Scientist: The target is a thioesterase superfamily protein.

Target sequence: MNLIFRMLWVLIRSLFCARIEDNRFVSEFSLHVLPNDIDINFHMNNGRYLTICDLNRVDIFARSGLLKAMFRRNWIPVIAEHTMTYKKPLGIFERYRVKTEVTHWDEKYFYMKHNFSKDERIAAEGTSKGCVYARGIGVVSPADAIAAVEQDRSK

Starting minibinder: SNEATVIFALKGIIAVQKSPTISDHDKDTYSAIMIRFIAAASGKATPEELEAIFDREGVDGLIRWFERNQ

In silico complex, binder last:
Amino acid sequence: MNLIFRMLWVLIRSLFCARIEDNRFVSEFSLHVLPNDIDINFHMNNGRYLTICDLNRVDIFARSGLLKAMFRRNWIPVIAEHTMTYKKPLGIFERYRVKTEVTHWDEKYFYMKHNFSKDERIAAEGTSKGCVYARGIGVVSPADAIAAVEQDRSK
Amino acid sequence: SNEATVIFALKGIIAVQKSPTISDHDKDTYSAIMIRFIAAASGKATPEELEAIFDREGVDGLIRWFERNQ
């Protein structure tokens, strides 16, 4: 099953889950390594770790109200940098947890920490930073993006 | 499959539209987002075409569109 289906599943689930209203942007799932995730040696493809992190990001966006705010304003999220350190391979059908936390932001970027764990042991860990762009205008600061969410809540 | 993704998104729109807690404005916003998933997964219509169907006929129009395009 492709990434589109998994992102849609997360989106729908997240719309009916508890909201993030305190700016503690955290997402965590238990997932299984699926046949579409593996490479020729039957372990999760290294690039797939990065795309799996998008599931956490969609969850955060949906539960925080940022997804709605961006859609209404024709804003897009962009990942500027992503790192991943692979410590223990994840094999086919293995159950793991993936966690993303926005650790801080500055005037341009949201900074995120990523953790893949199996049975309480770290399988992979990394970081990313991303920004919000208003199409045809430029970067929307994290403070402005958060303010837009607060504005939408008062309506 | 792409068909499964479209069916799931249609079910998502129905769930959102029936929700007693989601505002009418938010129902429209979230349904529009799911319509973009349908367009991407199907490859048979643009988001704008599907939004026009939804605006005119609601989710039932999208279901009829899906049935015609199988």
């Amino acid at each position: 099953m492709n990434l589109i289906f998994r992102m849609l599943w997360v989106l729908i689930r997240s719309l009916f889950c508890a909201r993030i209203e305190d700016n503690r942007f955290v997402s965590e799932f238990s997932l299984h390594v699926l046949p579409n995730d593996i490479d020729i040696n039957f372990h999760m493809n290294n690039g797939r770790y990065l795309t799996i992190c998008d599931l956490n990001r969609v969850d955060i966006f949906a539960r925080s109200g940022l997804l709605k705010a961006m859609f209404r304003r024709n804003w897009i999220p962009v990942i500027a940098e992503h790192t991943m350190t692979y410590k223990k391979p994840l094999g086919i059908f293995e159950r793991y947890r993936v966690k993303t936390e926005v650790t801080h932001w500055d005037e341009k970027y949201f900074y995120m920490k990523h953790n893949f764990s199996k049975d309480e042991r770290i399988a992979a860990e990394g970081t990313s930073k991303g920004c919000v762009y208003a199409r045809g205008i430029g970067v929307v600061s994290p403070a402005d993006a958060i303010a837009a969410v607060e504005q939408d809540r008062s309506k | 499959s792409n068909e499964a993704t479209v069916i799931f998104a249609l079910k998502g729109i129905i769930a959102v539209q029936k929700s007693p807690t989601i505002s009418d404005h938010d129902k429209d916003t979230y349904s529009a987002i799911m319509i973009r998933f349908i367009a991407a997964a199907s490859g048979k219509a643009t988001p704008e075409e599907l939004e026009a169907i939804f605006d005119r006929e609601g989710v039932d129009g999208l279901i009829r569109w899906f049935e015609r395009n199988q």

Colleague: All structures and binding effects here are computed and would need confirming by experiment.

Scientist: Is A32→K, in the binder's second helix, deleterious to binding?

Colleague: No, it is predicted to be highly advantageous, and it becomes the baseline. Both residues rest against target F71. Lysine's long hydrocarbon stem may cover that ring better than alanine's methyl, though no new partner explains the gain.

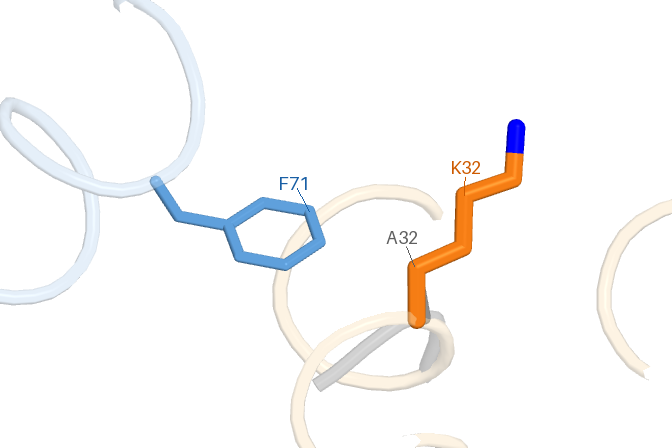
A32→K beside target F71, with the old side chain gray, the new one orange and the target blue. Only one of the repeated predictions is pictured each time, with dashes for its possible hydrogen bonds; the description keeps to bonds found in a majority of the models.

Scientist: Where does A9→M, in the first helix, stand relative to the baseline?

Colleague: Far behind in predicted binding. Methionine keeps alanine's contact with target L8 and adds I12, but binder D26 and T29 lose their polar bonds to target R72. The extra bulk may shift the whole binder.

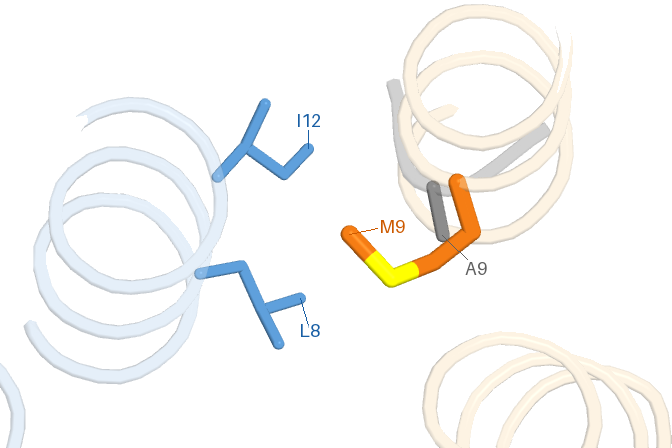
A9→M with target L8 and I12.

Scientist: Briefly, A9→I and binding?

Colleague: The prediction is severe impairment. Isoleucine meets only target L8, as alanine does, and the same bonds to target R72 disappear. A branched side chain seems to fit here no better than a flexible one.

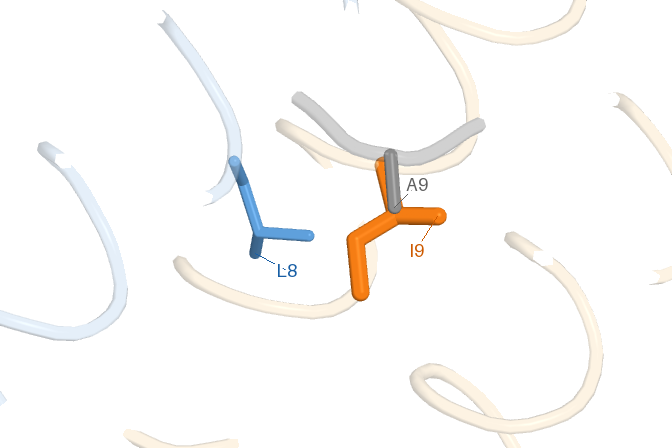
A9→I beside target L8.

Scientist: Does A9→W harm binding?

Colleague: Yes, greatly, as modelled. The variant has no reliable placement on the target, so its contacts are uncertain. Presumably the large indole cannot fit where alanine meets target L8.

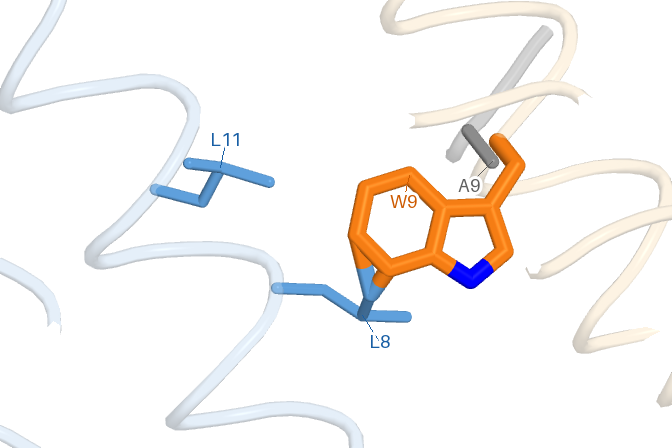
A9→W with target L8 and L11.

Scientist: How does D26→S, in the second helix, compare with the baseline?

Colleague: Its computed binding falls far behind. Aspartate forms salt bridges with target K68 and R72, whereas serine offers only a hydrogen bond to K68. That pair of positive residues appears to need a negative partner.

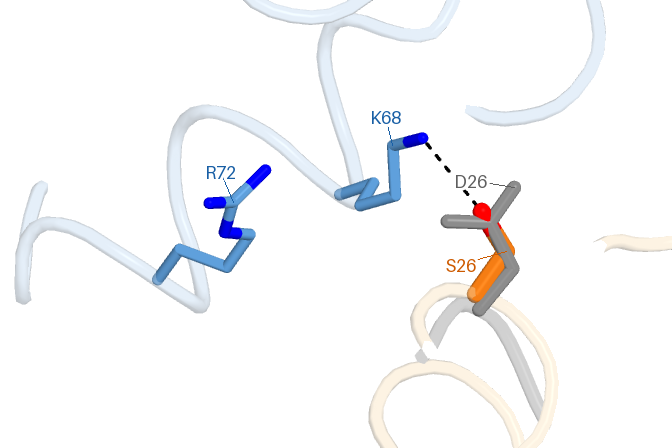
D26→S with target K68 and R72.

Scientist: What does R36→I, further along that helix, do to binding?

Colleague: It is expected to impair it sharply. Arginine lies against target F71, which isoleucine only grazes, and binder T29 loses contact with target K68 and R72. Reach probably matters more here than simply being hydrophobic.

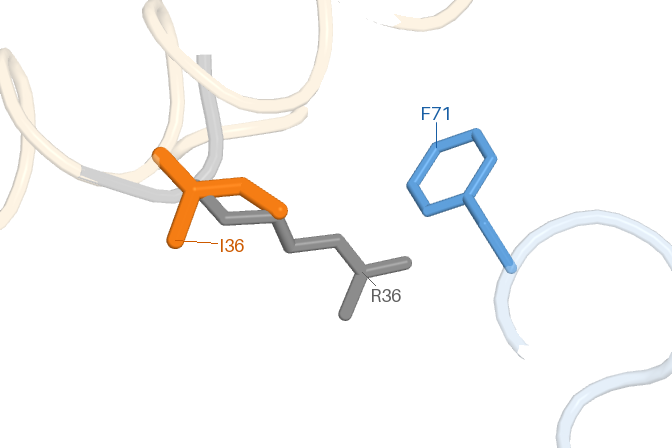
R36→I beside target F71.

Scientist: Is I22→F, in the binder's loop, deleterious?

Colleague: No, predicted binding improves, so it joins K32 in the baseline. Isoleucine touches target F16, while phenylalanine spans both L15 and F16. The flat ring likely covers more of this hydrophobic patch.

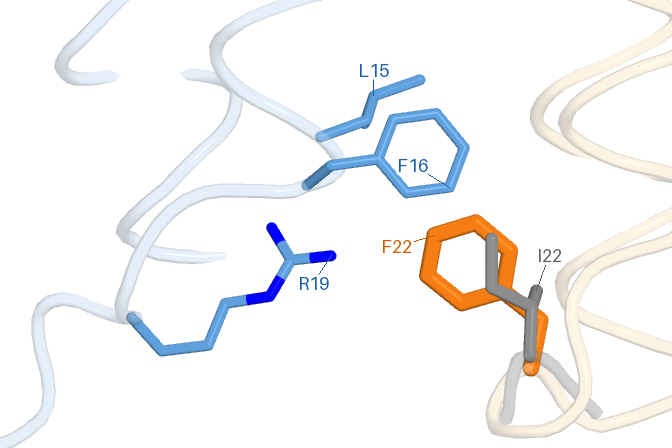
I22→F with target L15, F16 and R19.

Scientist: Where does H25→E, early in the second helix, stand?

Colleague: About level in modelled binding, so H25 stays. Histidine lies against target R72 and hydrogen bonds to it, including through the backbone. Glutamate keeps only the packing, but its negative charge may offset the lost bonds.

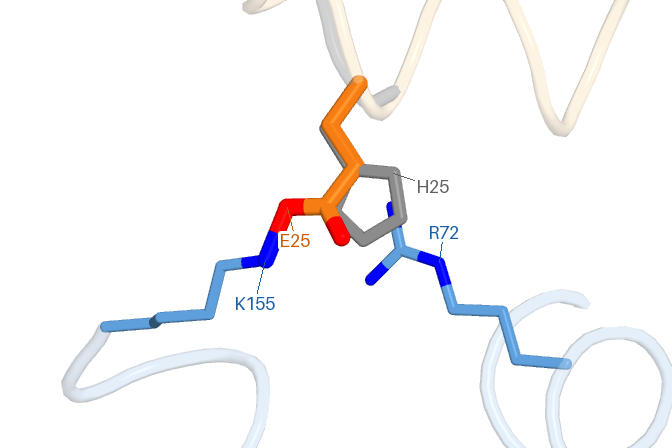
H25→E with target R72 and K155.

Scientist: And the effect of T5→N, in the first helix?

Colleague: A large predicted loss of binding. Either residue contacts target F5, but with asparagine, binder F37 loses target I4 and M7. The more polar side chain may unsettle the neighbouring hydrophobic packing.

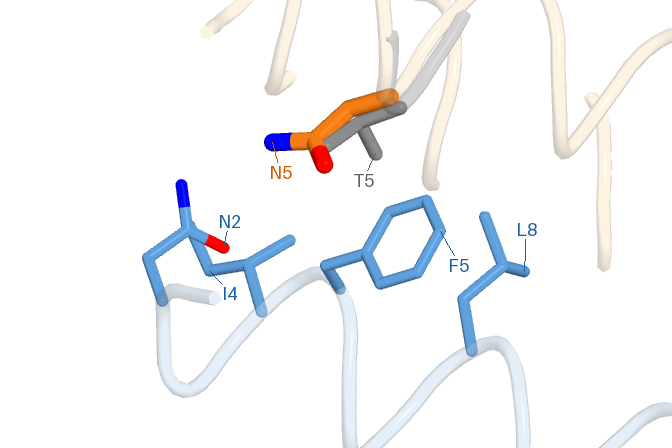
T5→N with target N2, I4, F5 and L8.

Scientist: Is H25→D detrimental?

Colleague: No, it is computed to be roughly neutral, and this round leaves the baseline unchanged. Aspartate replaces histidine's hydrogen bonds and packing with a salt bridge to target R72, while binder T29 loses its hold on that arginine. The gain and losses plausibly cancel.

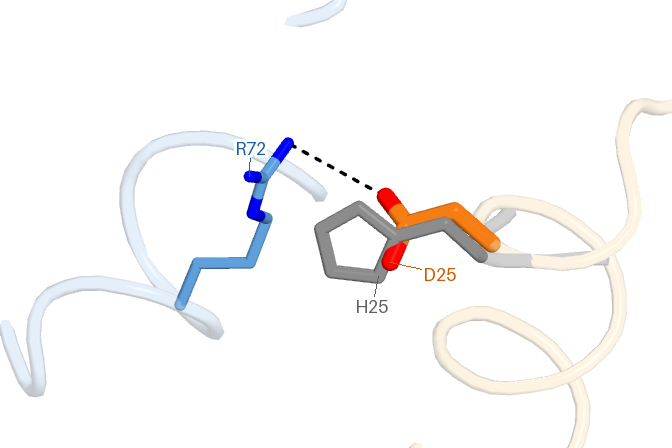
H25→D beside target R72.

Scientist: Where does I33→T, in the second helix, land against the baseline?

Colleague: Far behind in the predictions. Isoleucine nestles against target L67 and F71, while the threonine variant yields no trustworthy bound arrangement. A smaller side chain bearing a hydroxyl is probably a poor match for that nonpolar surface.

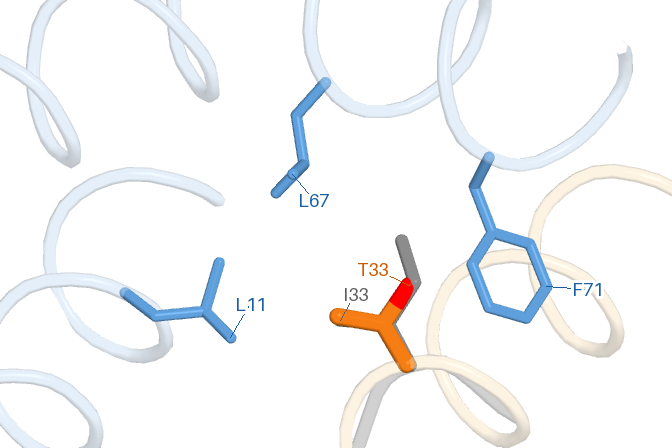
I33→T, overlaid on the earlier design's pose, with target L11, L67 and F71.

Scientist: In short, A9→F and binding?

Colleague: Predicted binding is much impaired, and how this variant would sit is unresolved. Methionine, isoleucine, tryptophan and phenylalanine all fare badly, which suggests that alanine has little spare room beside target L8.

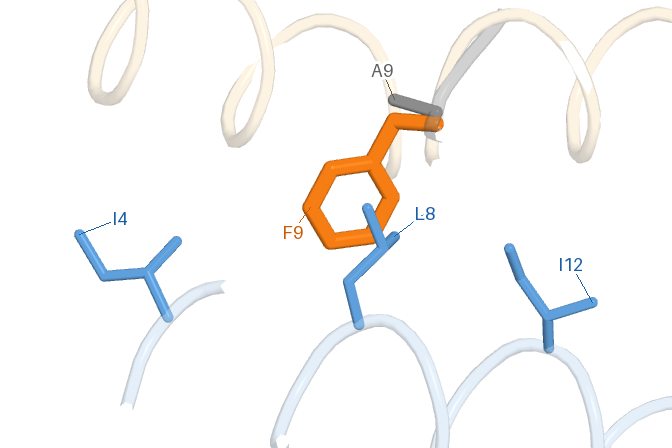
A9→F, overlaid on the earlier design's pose, with target I4, L8 and I12.

Scientist: Does the loop substitution F22→W hurt binding?

Colleague: Yes, it is modelled as deleterious, so F22 stays. Tryptophan touches the same target residues, L15 and F16, but binder H25 loses a hydrogen bond to target R72. The bigger ring may nudge the loop, although that lost bond alone is a weak explanation, given the neutral substitutions at H25.

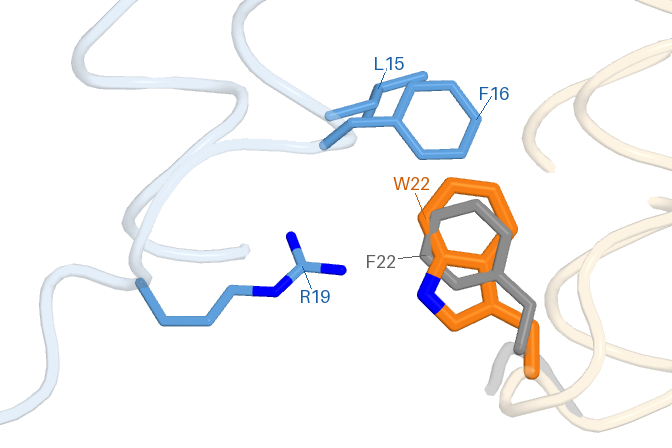
F22→W with target L15, F16 and R19.

Scientist: How does F8→L, in the first helix, rank against the baseline?

Colleague: Ahead in predicted binding, and it is carried forward with K32 and F22. Leucine keeps phenylalanine's contacts with target F5, L8, W9 and I12. Binder A4 now reaches target F5, while binder A9 leaves target L8, so the smaller side chain may let the helix settle differently.

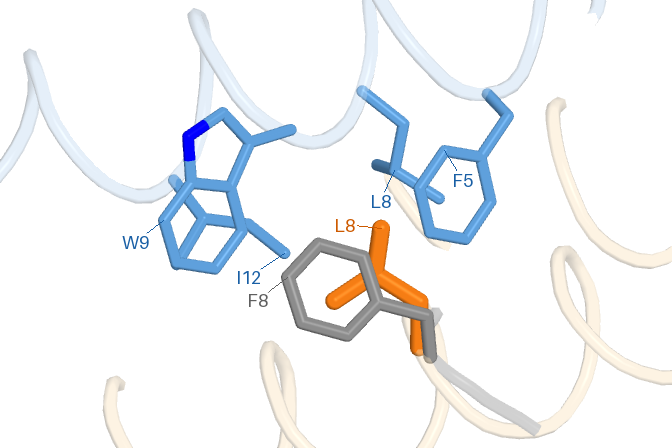
Binder F8→L with target F5, L8, W9 and I12.

Scientist: What does I33→V do to binding?

Colleague: It is predicted to impair it. Valine keeps target F71 but loses L67, and binder H25, D26 and T29 give up some contact with target K68 or R72. Together with threonine, this suggests the site needs isoleucine's length as well as its nonpolar character.

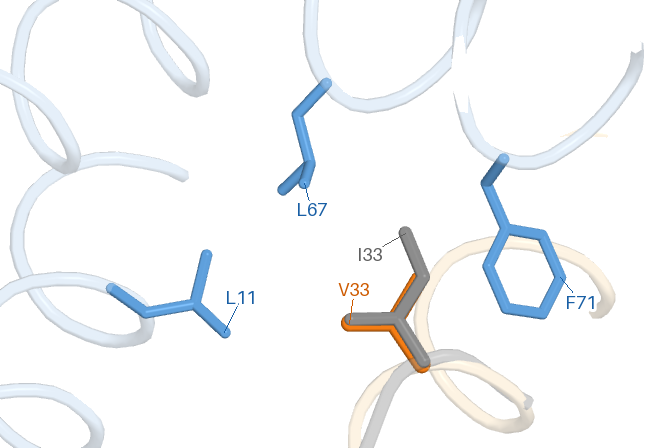
I33→V with target L11, L67 and F71.

Scientist: Is G12→Y, in the first helix, deleterious?

Colleague: Yes, the expected loss is large. Glycine hardly meets target I12, whereas tyrosine contacts I12, L15 and F16, and binder M34 gains target L11. However, binder A4, A15 and D26 lose their packing against target F5, F16 and K68, respectively. The ring may act as a wedge where glycine allows a close approach.

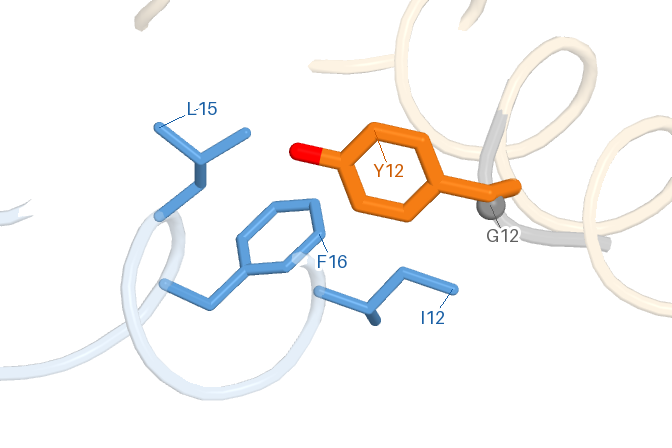
Binder G12→Y with target I12, L15 and F16.

Scientist: Which design ranks highest overall?

Colleague: The one carrying F8→L + I22→F + A32→K. Its predicted binding is far better than the starting design's, and its interface is modelled with confidence.

Final sequence: SNEATVILALKGIIAVQKSPTFSDHDKDTYSKIMIRFIAAASGKATPEELEAIFDREGVDGLIRWFERNQ

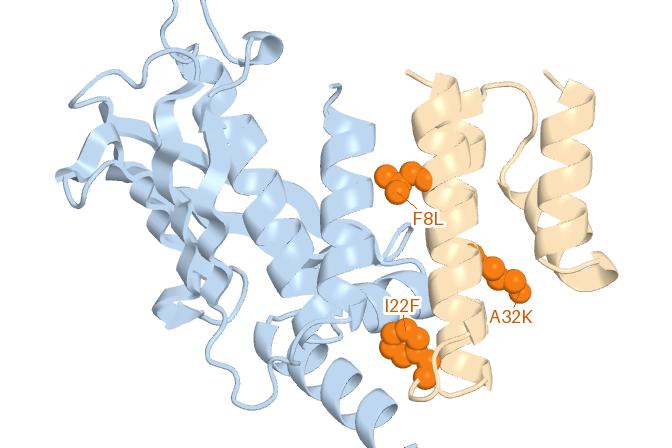
The whole final complex, with the target pale blue, the binder pale orange and the side chains that differ from the start as orange spheres.

Scientist: So what does this target want from a binder?

Colleague: The predictions favor closely fitted cover for two hydrophobic patches. Along the target stretch from I4 to F16, they prefer leucine to phenylalanine at binder position 8, and phenylalanine to isoleucine or tryptophan at 22. Binder M34 and F37 also lie against this stretch, though no substitution tests them. Around target L67 and F71, they favor isoleucine at binder position 33, flanked by the long side chains of K32 and R36.

Beside that patch, target K68 and R72 appear best served by a negative charge at binder position 26, supported by a hydrogen bond from T29. Binder position 25 is more tolerant, accepting histidine, glutamate or aspartate about equally.

The predictions argue against adding bulk at binder A9 or G12, shortening I33 or R36, removing the charge of D26, or putting asparagine in place of T5. A larger side chain can add contacts locally while costing others across the interface, so the favored residue is the one that suits the fit of the whole binder.